# Designing a nanobody against a bacterial four-helix bundle protein

The surface this nanobody covers belongs to a bacterial four-helix bundle protein. It is made of helices, with hydrophobic side chains set among charged ones. All structures and binding outcomes here come from computational prediction, not measurement.

Target: MKTERKNINRGFKRLNVWKDSVLLYILAYKIFGKFPFELKKIAANNIDAAHSISRNIAEGYCRRSLKEYLNHLNIALGSCGEFHSCYESCMQAEQISEEEYEELDVLHYKVENQLLKLIESLQRKQKGGQWKNTFPVE

Starting nanobody: QVQLAESGGGLVQPGGSLRLSCSASGGSLTFLEMGWYRQAPGKQRELVASINLIVGGDTNYADSVKGRFTISRDNVEKRVYLEMNNLKPEDTAVYYCNAEHKDANYWGQGTQVTVSS

Here is the predicted structure of the unmutated complex.
């Protein structure tokens, strides 16, 4: 995304990837929040991994430079992988249903691909020298 | 294979109302989003309304239909409705149901809506 430094740093809320990553967090909370006491640490870790995706997108958006933005988006992508492993493991351990797994997987797939496309778009701007470091500091 | 079936189209006078329905059958896919697109003769297919089926039930509408059209879902079945009120001649088009699963988009055969005196 290319913007002038006149924003109040709330522009990440307009990103489709951020919006959908919040929905993924809500879904994770709905599914894993029902885990019994014996699994409470696993539930907390799973929910945190989903939440980390949206947190890193927003943090990167608010950084001063494209390099820092890309760095945090790569961290968000890592959190996508972590969360994928979390719910895959839970499915294999029969801790979530096939329906719950598919809901998570469909939404996770969308978020991950949106994030990859955003990273690719920003990398092209970095190579072309078309980014002005006015974006988040305005 | 997943199949989408539209119903409820027809001929109506300006100011009238129609209700379109779309149902999914022939598979067990979980759809993230379903919606309605329309295509008038000689024009590109355009989004009319969409609804998220997994979380929140968030809706999206084309500016030209806001306040007149309402999309809703059946929580029990993979079915969506488009209630179209205060119809205008420019709403005349073939209306297509769409459902999204990951990279795949599924389309119905379309139902004709004609708004004319």

Numbering runs sequentially along each chain rather than following an antibody scheme. Each step mutates the nanobody and is compared with the reference, the best design so far.

## Step 1: N52H/A104T

Asn52 lies in CDR2 and Ala104 in CDR3. The starting design cannot be placed reliably on the target, so their contacts are unknown. Swapped in, N52H/A104T boosts predicted binding and becomes the reference. His52 grazes target Leu23, while Thr104 finds no lasting partner. Such sparse contact does little to explain the gain.

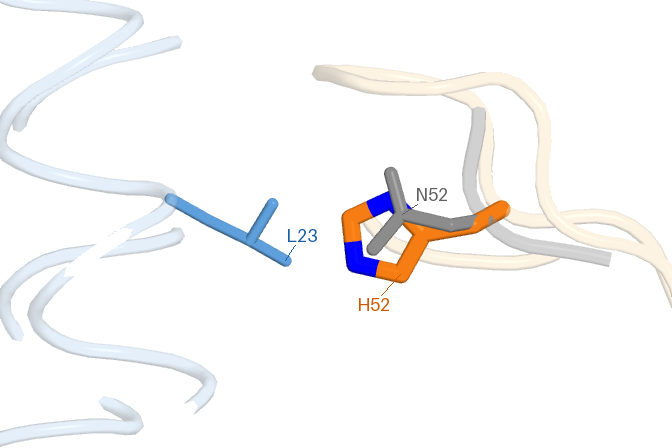
N52H near target Leu23, with the old side chain gray, the new one orange and target residues blue. Dashes in these pictures mark polar contacts in a single prediction; a bond that most other predictions lack is treated as absent in the text.

## Step 2: E33A

Glu33, in CDR1, has no persistent contact with the target. The E33A variant is predicted to bind better and is kept. Ala33 makes no lasting contact either, but shedding a negative charge may help near a surface bearing several acids.

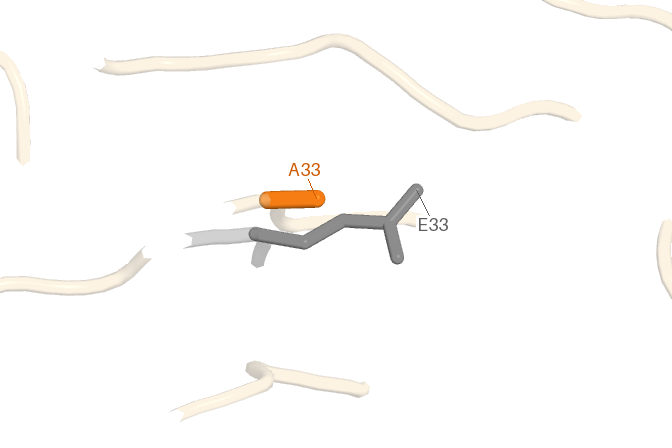
E33A, with no target residue close enough to draw.

## Step 3: I54R/K102M

Ile54 in CDR2 rests against target Leu27, Glu103 and Val106. Lys102 in CDR3 forms a salt bridge with target Asp105 and leans on Val106 and Tyr109. The I54R/K102M mutant should bind far less avidly than the reference and is dropped. No dependable pose remains. A bulky charge in a partly hydrophobic site and the missing salt bridge are both plausible causes.

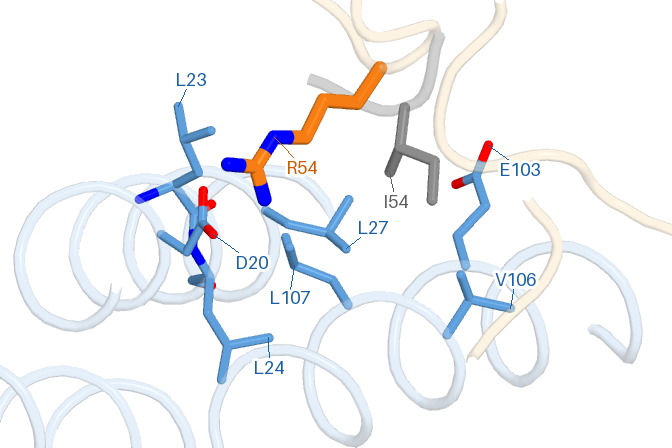
I54R overlaid on the earlier pose, near target Leu27, Glu103 and Val106.

## Step 4: S28K/K102Y

Ser28 in CDR1 has no regular partner, while Lys102 pairs with target Asp105. With S28K/K102Y engineered in, the target is expected to find the nanobody a tighter partner, so both mutations stay. Lys28 makes no lasting contact. Tyr102 hydrogen-bonds to Asp105 and lies against it, Val106 and Tyr109. A ring with a polar tip plausibly suits this mixed patch, though Lys28 may also contribute.

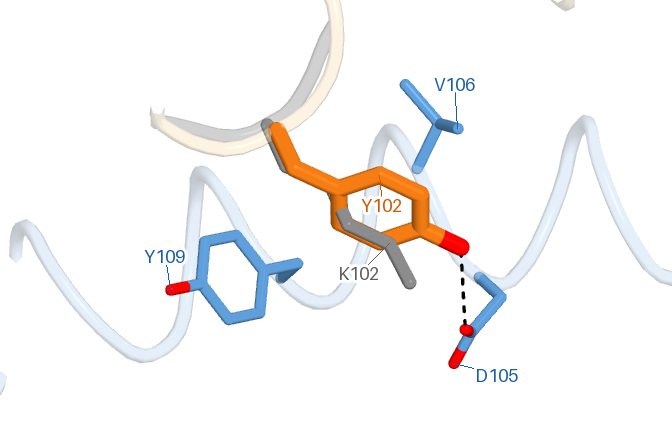
K102Y beside target Asp105, Val106 and Tyr109.

## Step 5: T30V/Y102F

Thr30 in CDR1 contacts target Glu102, Glu103 and Val106, and the nanobody's Tyr102 hydrogen-bonds to Asp105. T30V/Y102F is predicted to lower affinity sharply and is discarded. Its placement becomes uncertain. Each mutation removes a hydroxyl beside an acidic residue, so either could be responsible.

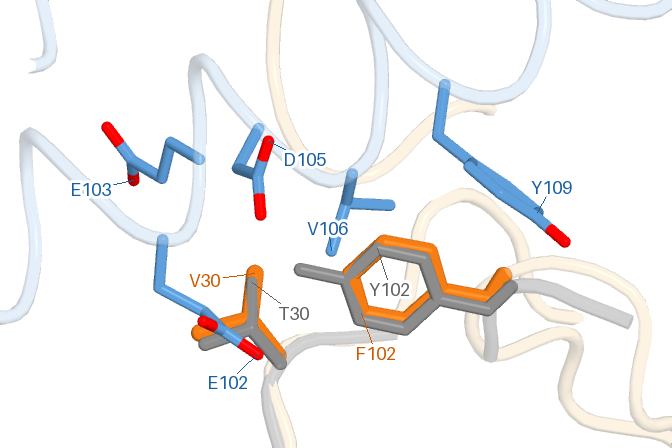
Y102F and T30V near target Glu102, Glu103, Asp105, Val106 and Tyr109.

## Step 6: V55I/Y102L

Val55 in CDR2 sits on target Leu23, Ile26 and Leu27, while Tyr102 engages Asp105, Val106 and Tyr109. V55I/Y102L severely impairs modelled binding, and the reference stands. The pose is again unresolved. Leucine lacks both ring and hydroxyl, which makes it a likelier cause than the conservative change at 55.

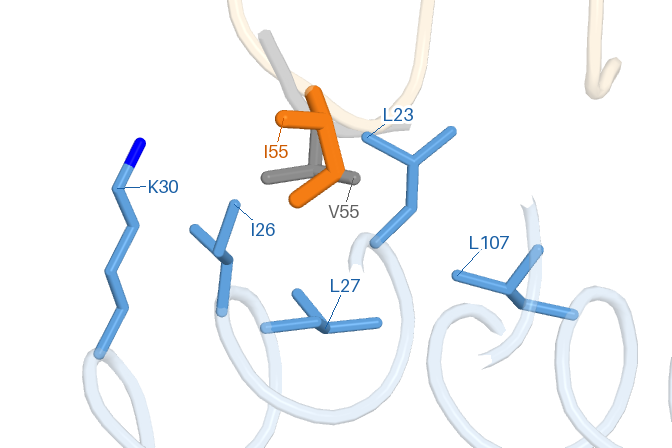
V55I among target Leu23, Ile26 and Leu27.

## Step 7: T30V/Y102K

Thr30 again starts against target Glu102, Glu103 and Val106, with Tyr102 bonded to Asp105. The T30V/Y102K variant is predicted to bind worse and is set aside. Val30 keeps the glutamates but loses Val106, and Lys102 restores the salt bridge. Since this design holds a pose with Val30, Phe102 probably contributed to the larger loss in step 5.

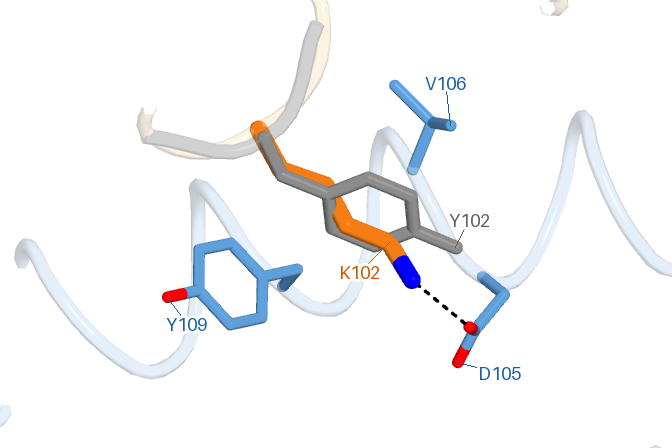
Y102K beside target Asp105, Val106 and Tyr109.

## Step 8: L32M/Y102W

Leu32 in CDR1 nestles against target Val106, Leu107 and Lys110, and Tyr102 covers Asp105, Val106 and Tyr109. The L32M/Y102W mutant should bind much less avidly and is dropped. It cannot be placed with confidence. Tryptophan may be too bulky, or flexible methionine may fit less well than leucine.

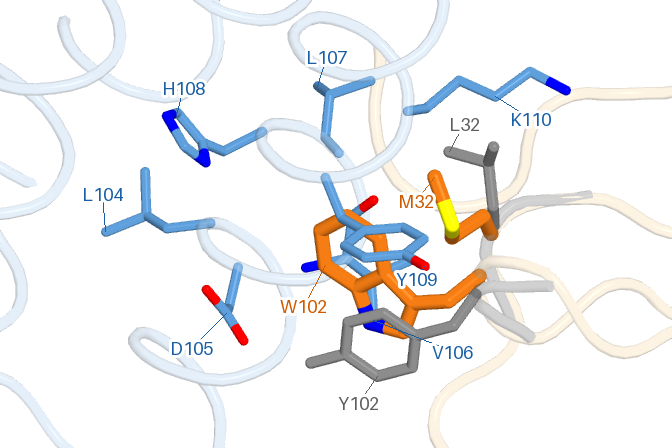
Y102W and L32M overlaid on the earlier pose, near target Asp105, Val106, Leu107, Tyr109 and Lys110.

## Step 9: D103L

The nanobody's Asp103, in CDR3, hydrogen-bonds to target Tyr109 and rests against it. D103L is expected to make a far looser partner and is rejected. No reliable pose survives. This lone mutation shows that the position matters, probably because leucine's side chain cannot accept a hydrogen bond.

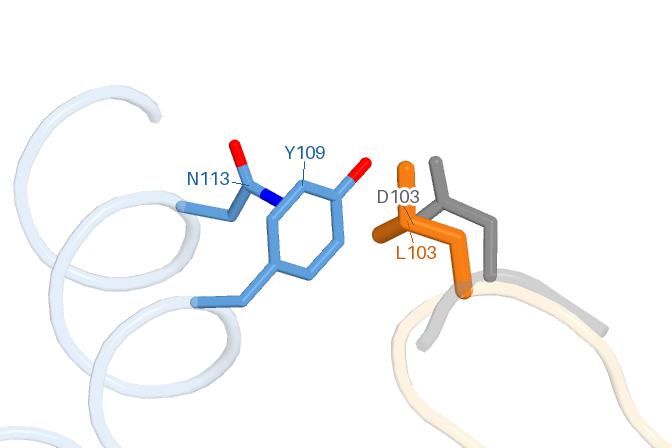
D103L overlaid on the earlier pose, near target Tyr109 and Asn113.

## Step 10: T30N/E100Q

Thr30 touches target Glu102, Glu103 and Val106, and Glu100 in CDR3 forms a salt bridge with Lys110. T30N/E100Q is predicted to be strongly affinity-lowering and is not kept. The binding position is left uncertain. Neutral glutamine cannot form the salt bridge, though Asn30 may share responsibility.

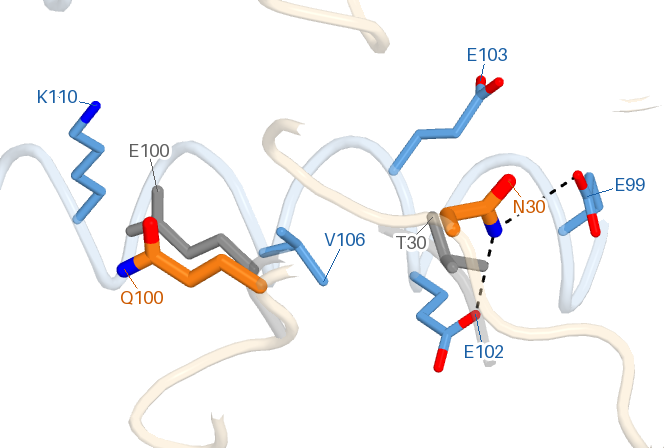
T30N and E100Q near target Glu102, Glu103, Val106 and Lys110.

## Step 11: I54V/D58V

Ile54 contacts target Leu27, Glu103 and Val106, while Asp58, also in CDR2, only brushes Leu23. I54V/D58V boosts predicted binding and becomes the reference. Val54 keeps Leu27 and Glu103, Val58 settles against Leu23, and the nanobody's His52 now reaches Leu107. Replacing a charge beside a leucine with hydrocarbon plausibly helps, as may the smaller residue at 54.

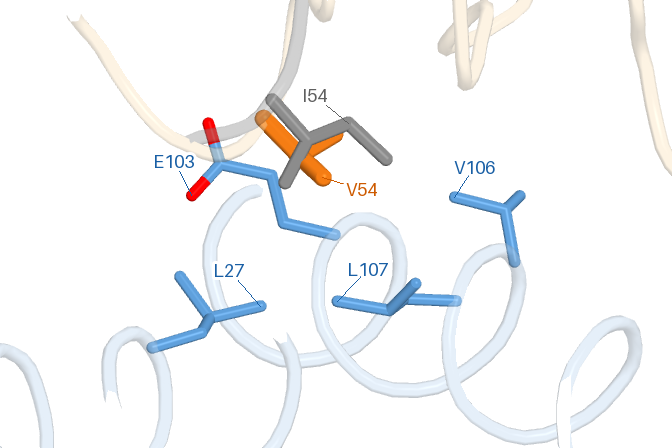
I54V near target Leu27, Glu103, Val106 and Leu107.

## Step 12: K28R/L32F

Lys28 has no consistent target contact, whereas Leu32 meets Val106, Leu107 and Lys110. The K28R/L32F variant is predicted to bind far worse and is discarded. Arg28 skims target Glu102, and Phe32 loses Val106, which Thr30 picks up. In CDR2, His52 loses Leu23 and Leu107, and Val54 loses Glu103. The larger ring may be prying that loop away.

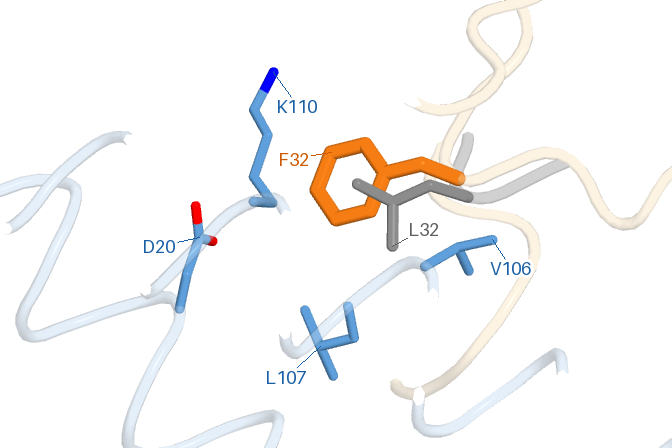
L32F near target Val106, Leu107 and Lys110.

## Step 13: V58I/Y102M

Val58 rests on target Leu23, and Tyr102 hydrogen-bonds to Asp105. The V58I/Y102M mutant should bind less avidly, so the reference is unchanged. Ile58 keeps Leu23, and Met102 touches tyrosine's neighbors without the hydrogen bond. His52 also slips off target Leu107, and Glu100 loses packing against Lys110. Hydrophobic contact alone seems insufficient at 102, although Ile58 may play a part.

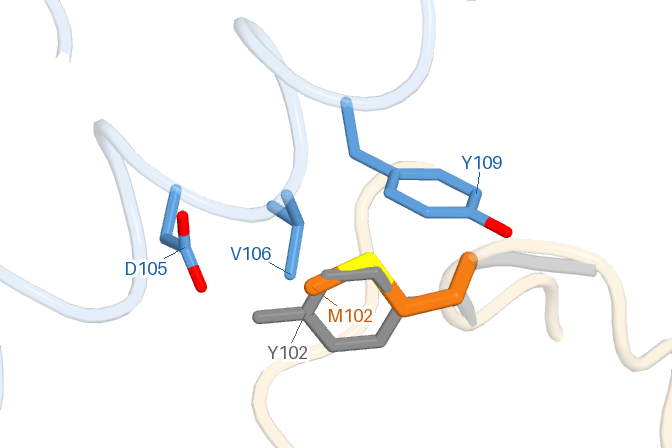
Y102M beside target Asp105, Val106 and Tyr109.

## Step 14: H52Y/V55I

His52 contacts target Leu23 and Leu107, and Val55 now touches only Leu23. H52Y/V55I is expected to make a tighter partner and is carried forward. Tyr52 gives up Leu107 but keeps Leu23 and hydrogen-bonds to Asp20, while Ile55 extends to Ile26. Both the polar bond and the wider hydrophobic contact could help.

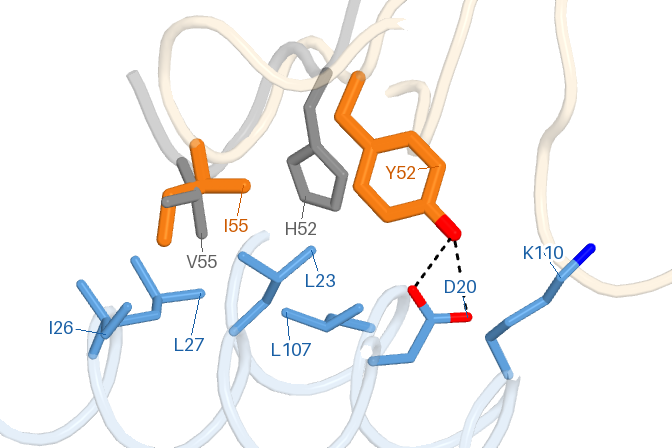
V55I and H52Y near target Asp20, Leu23 and Ile26.

## Step 15: V54D/I55V

Val54 now lies against target Glu103 and Leu107, and Ile55 against Leu23 and Ile26. V54D/I55V is predicted to lower affinity greatly and is dropped. Val55 trades Ile26 for Leu27. Asp54 loses Leu107 and puts a negative charge beside Glu103, so repulsion is the likely problem.

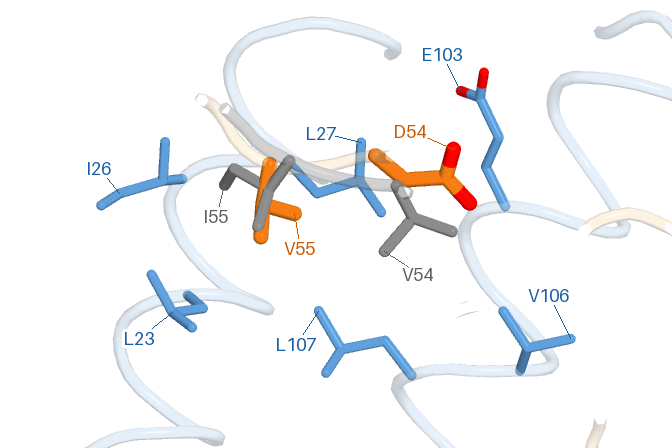
V54D and I55V near target Leu23, Ile26, Leu27, Glu103 and Leu107.

## Step 16: T30I/I55V

Thr30 now hydrogen-bonds to target Glu102 and touches Glu103, while Ile55 covers Leu23 and Ile26. T30I/I55V leaves modelled binding about the same, and the reference stays. Ile30 contacts both glutamates, adds Glu99 and bonds to Glu102 through the backbone. Val55 retains both partners. Its apparent tolerance here points to Asp54 as the main liability in step 15.

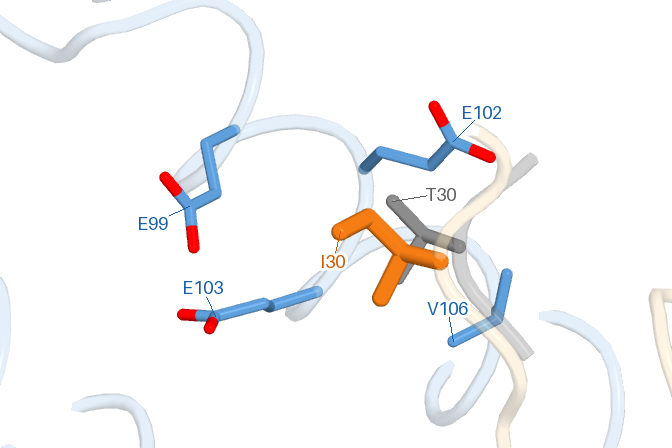
T30I near target Glu99, Glu102 and Glu103.

## Step 17: L32I/E100D

Leu32 sits against target Val106, Leu107 and Lys110, and Glu100 pairs with Lys110. The L32I/E100D variant is predicted to bind far worse and is rejected. Both new residues keep those partners, and Thr30 gains Val106. However, Val54 loses target Glu103, and the nanobody's Asp103 trades its Tyr109 hydrogen bond for bonds to Lys110 and Asn113. Altered branching or a shorter acid may shift the loops, but the contacts do not clearly explain so large a loss.

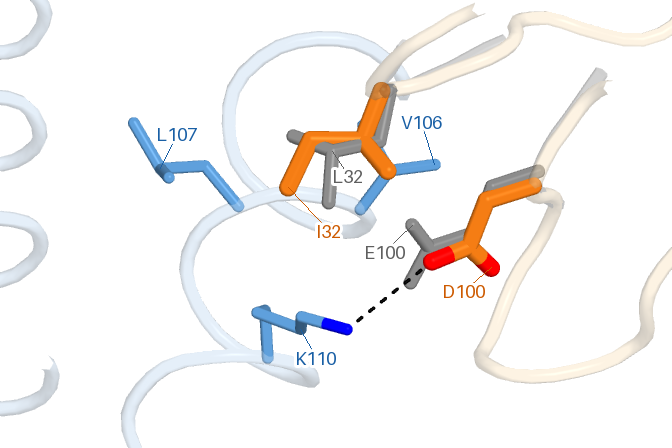
L32I and E100D near target Val106, Leu107 and Lys110.

## The final design

The best design comes from step 14 and carries S28K/E33A/N52Y/I54V/V55I/D58V/K102Y/A104T. It has a confidently modelled interface and is predicted to bind far better than the start.

Final nanobody: QVQLAESGGGLVQPGGSLRLSCSASGGKLTFLAMGWYRQAPGKQRELVASIYLVIGGVTNYADSVKGRFTISRDNVEKRVYLEMNNLKPEDTAVYYCNAEHYDTNYWGQGTQVTVSS

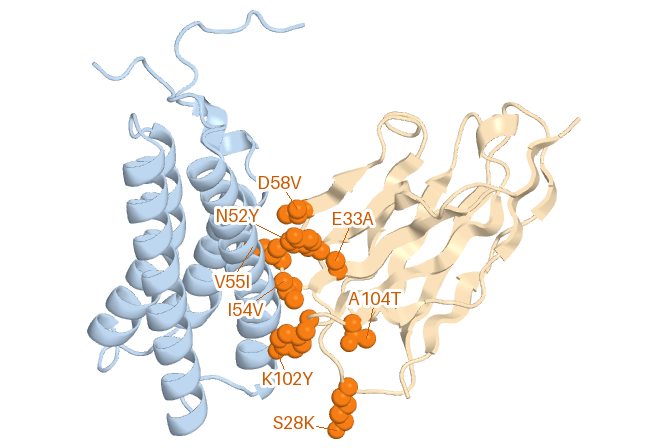
The final complex, with the target pale blue, the nanobody pale orange and side chains that differ from the start as orange spheres.

## What this target wants

The predictions favor a hydrophobic center with polar bonds around it. Nanobody Leu32 covers target Val106, Leu107 and Lys110. Small aliphatic residues at 54, 55 and 58 cover Leu107, Ile26 and Leu23. Tyr52 and Tyr102 each combine packing with a hydrogen bond, to target Asp20 and Asp105 respectively. Glu100 pairs with target Lys110, and Asp103 bonds to Tyr109. Position 30 faces target Glu102 and Glu103, and suits threonine or apparently isoleucine. Away from direct contact, alanine is preferred to glutamate at 33.

The predictions disfavor a charge at 54, leucine at 103, and replacing Leu32, Glu100 or Tyr102, even with similar residues. Apart from the results at 33 and 103, this evidence comes from paired mutations, so individual preferences remain inferences.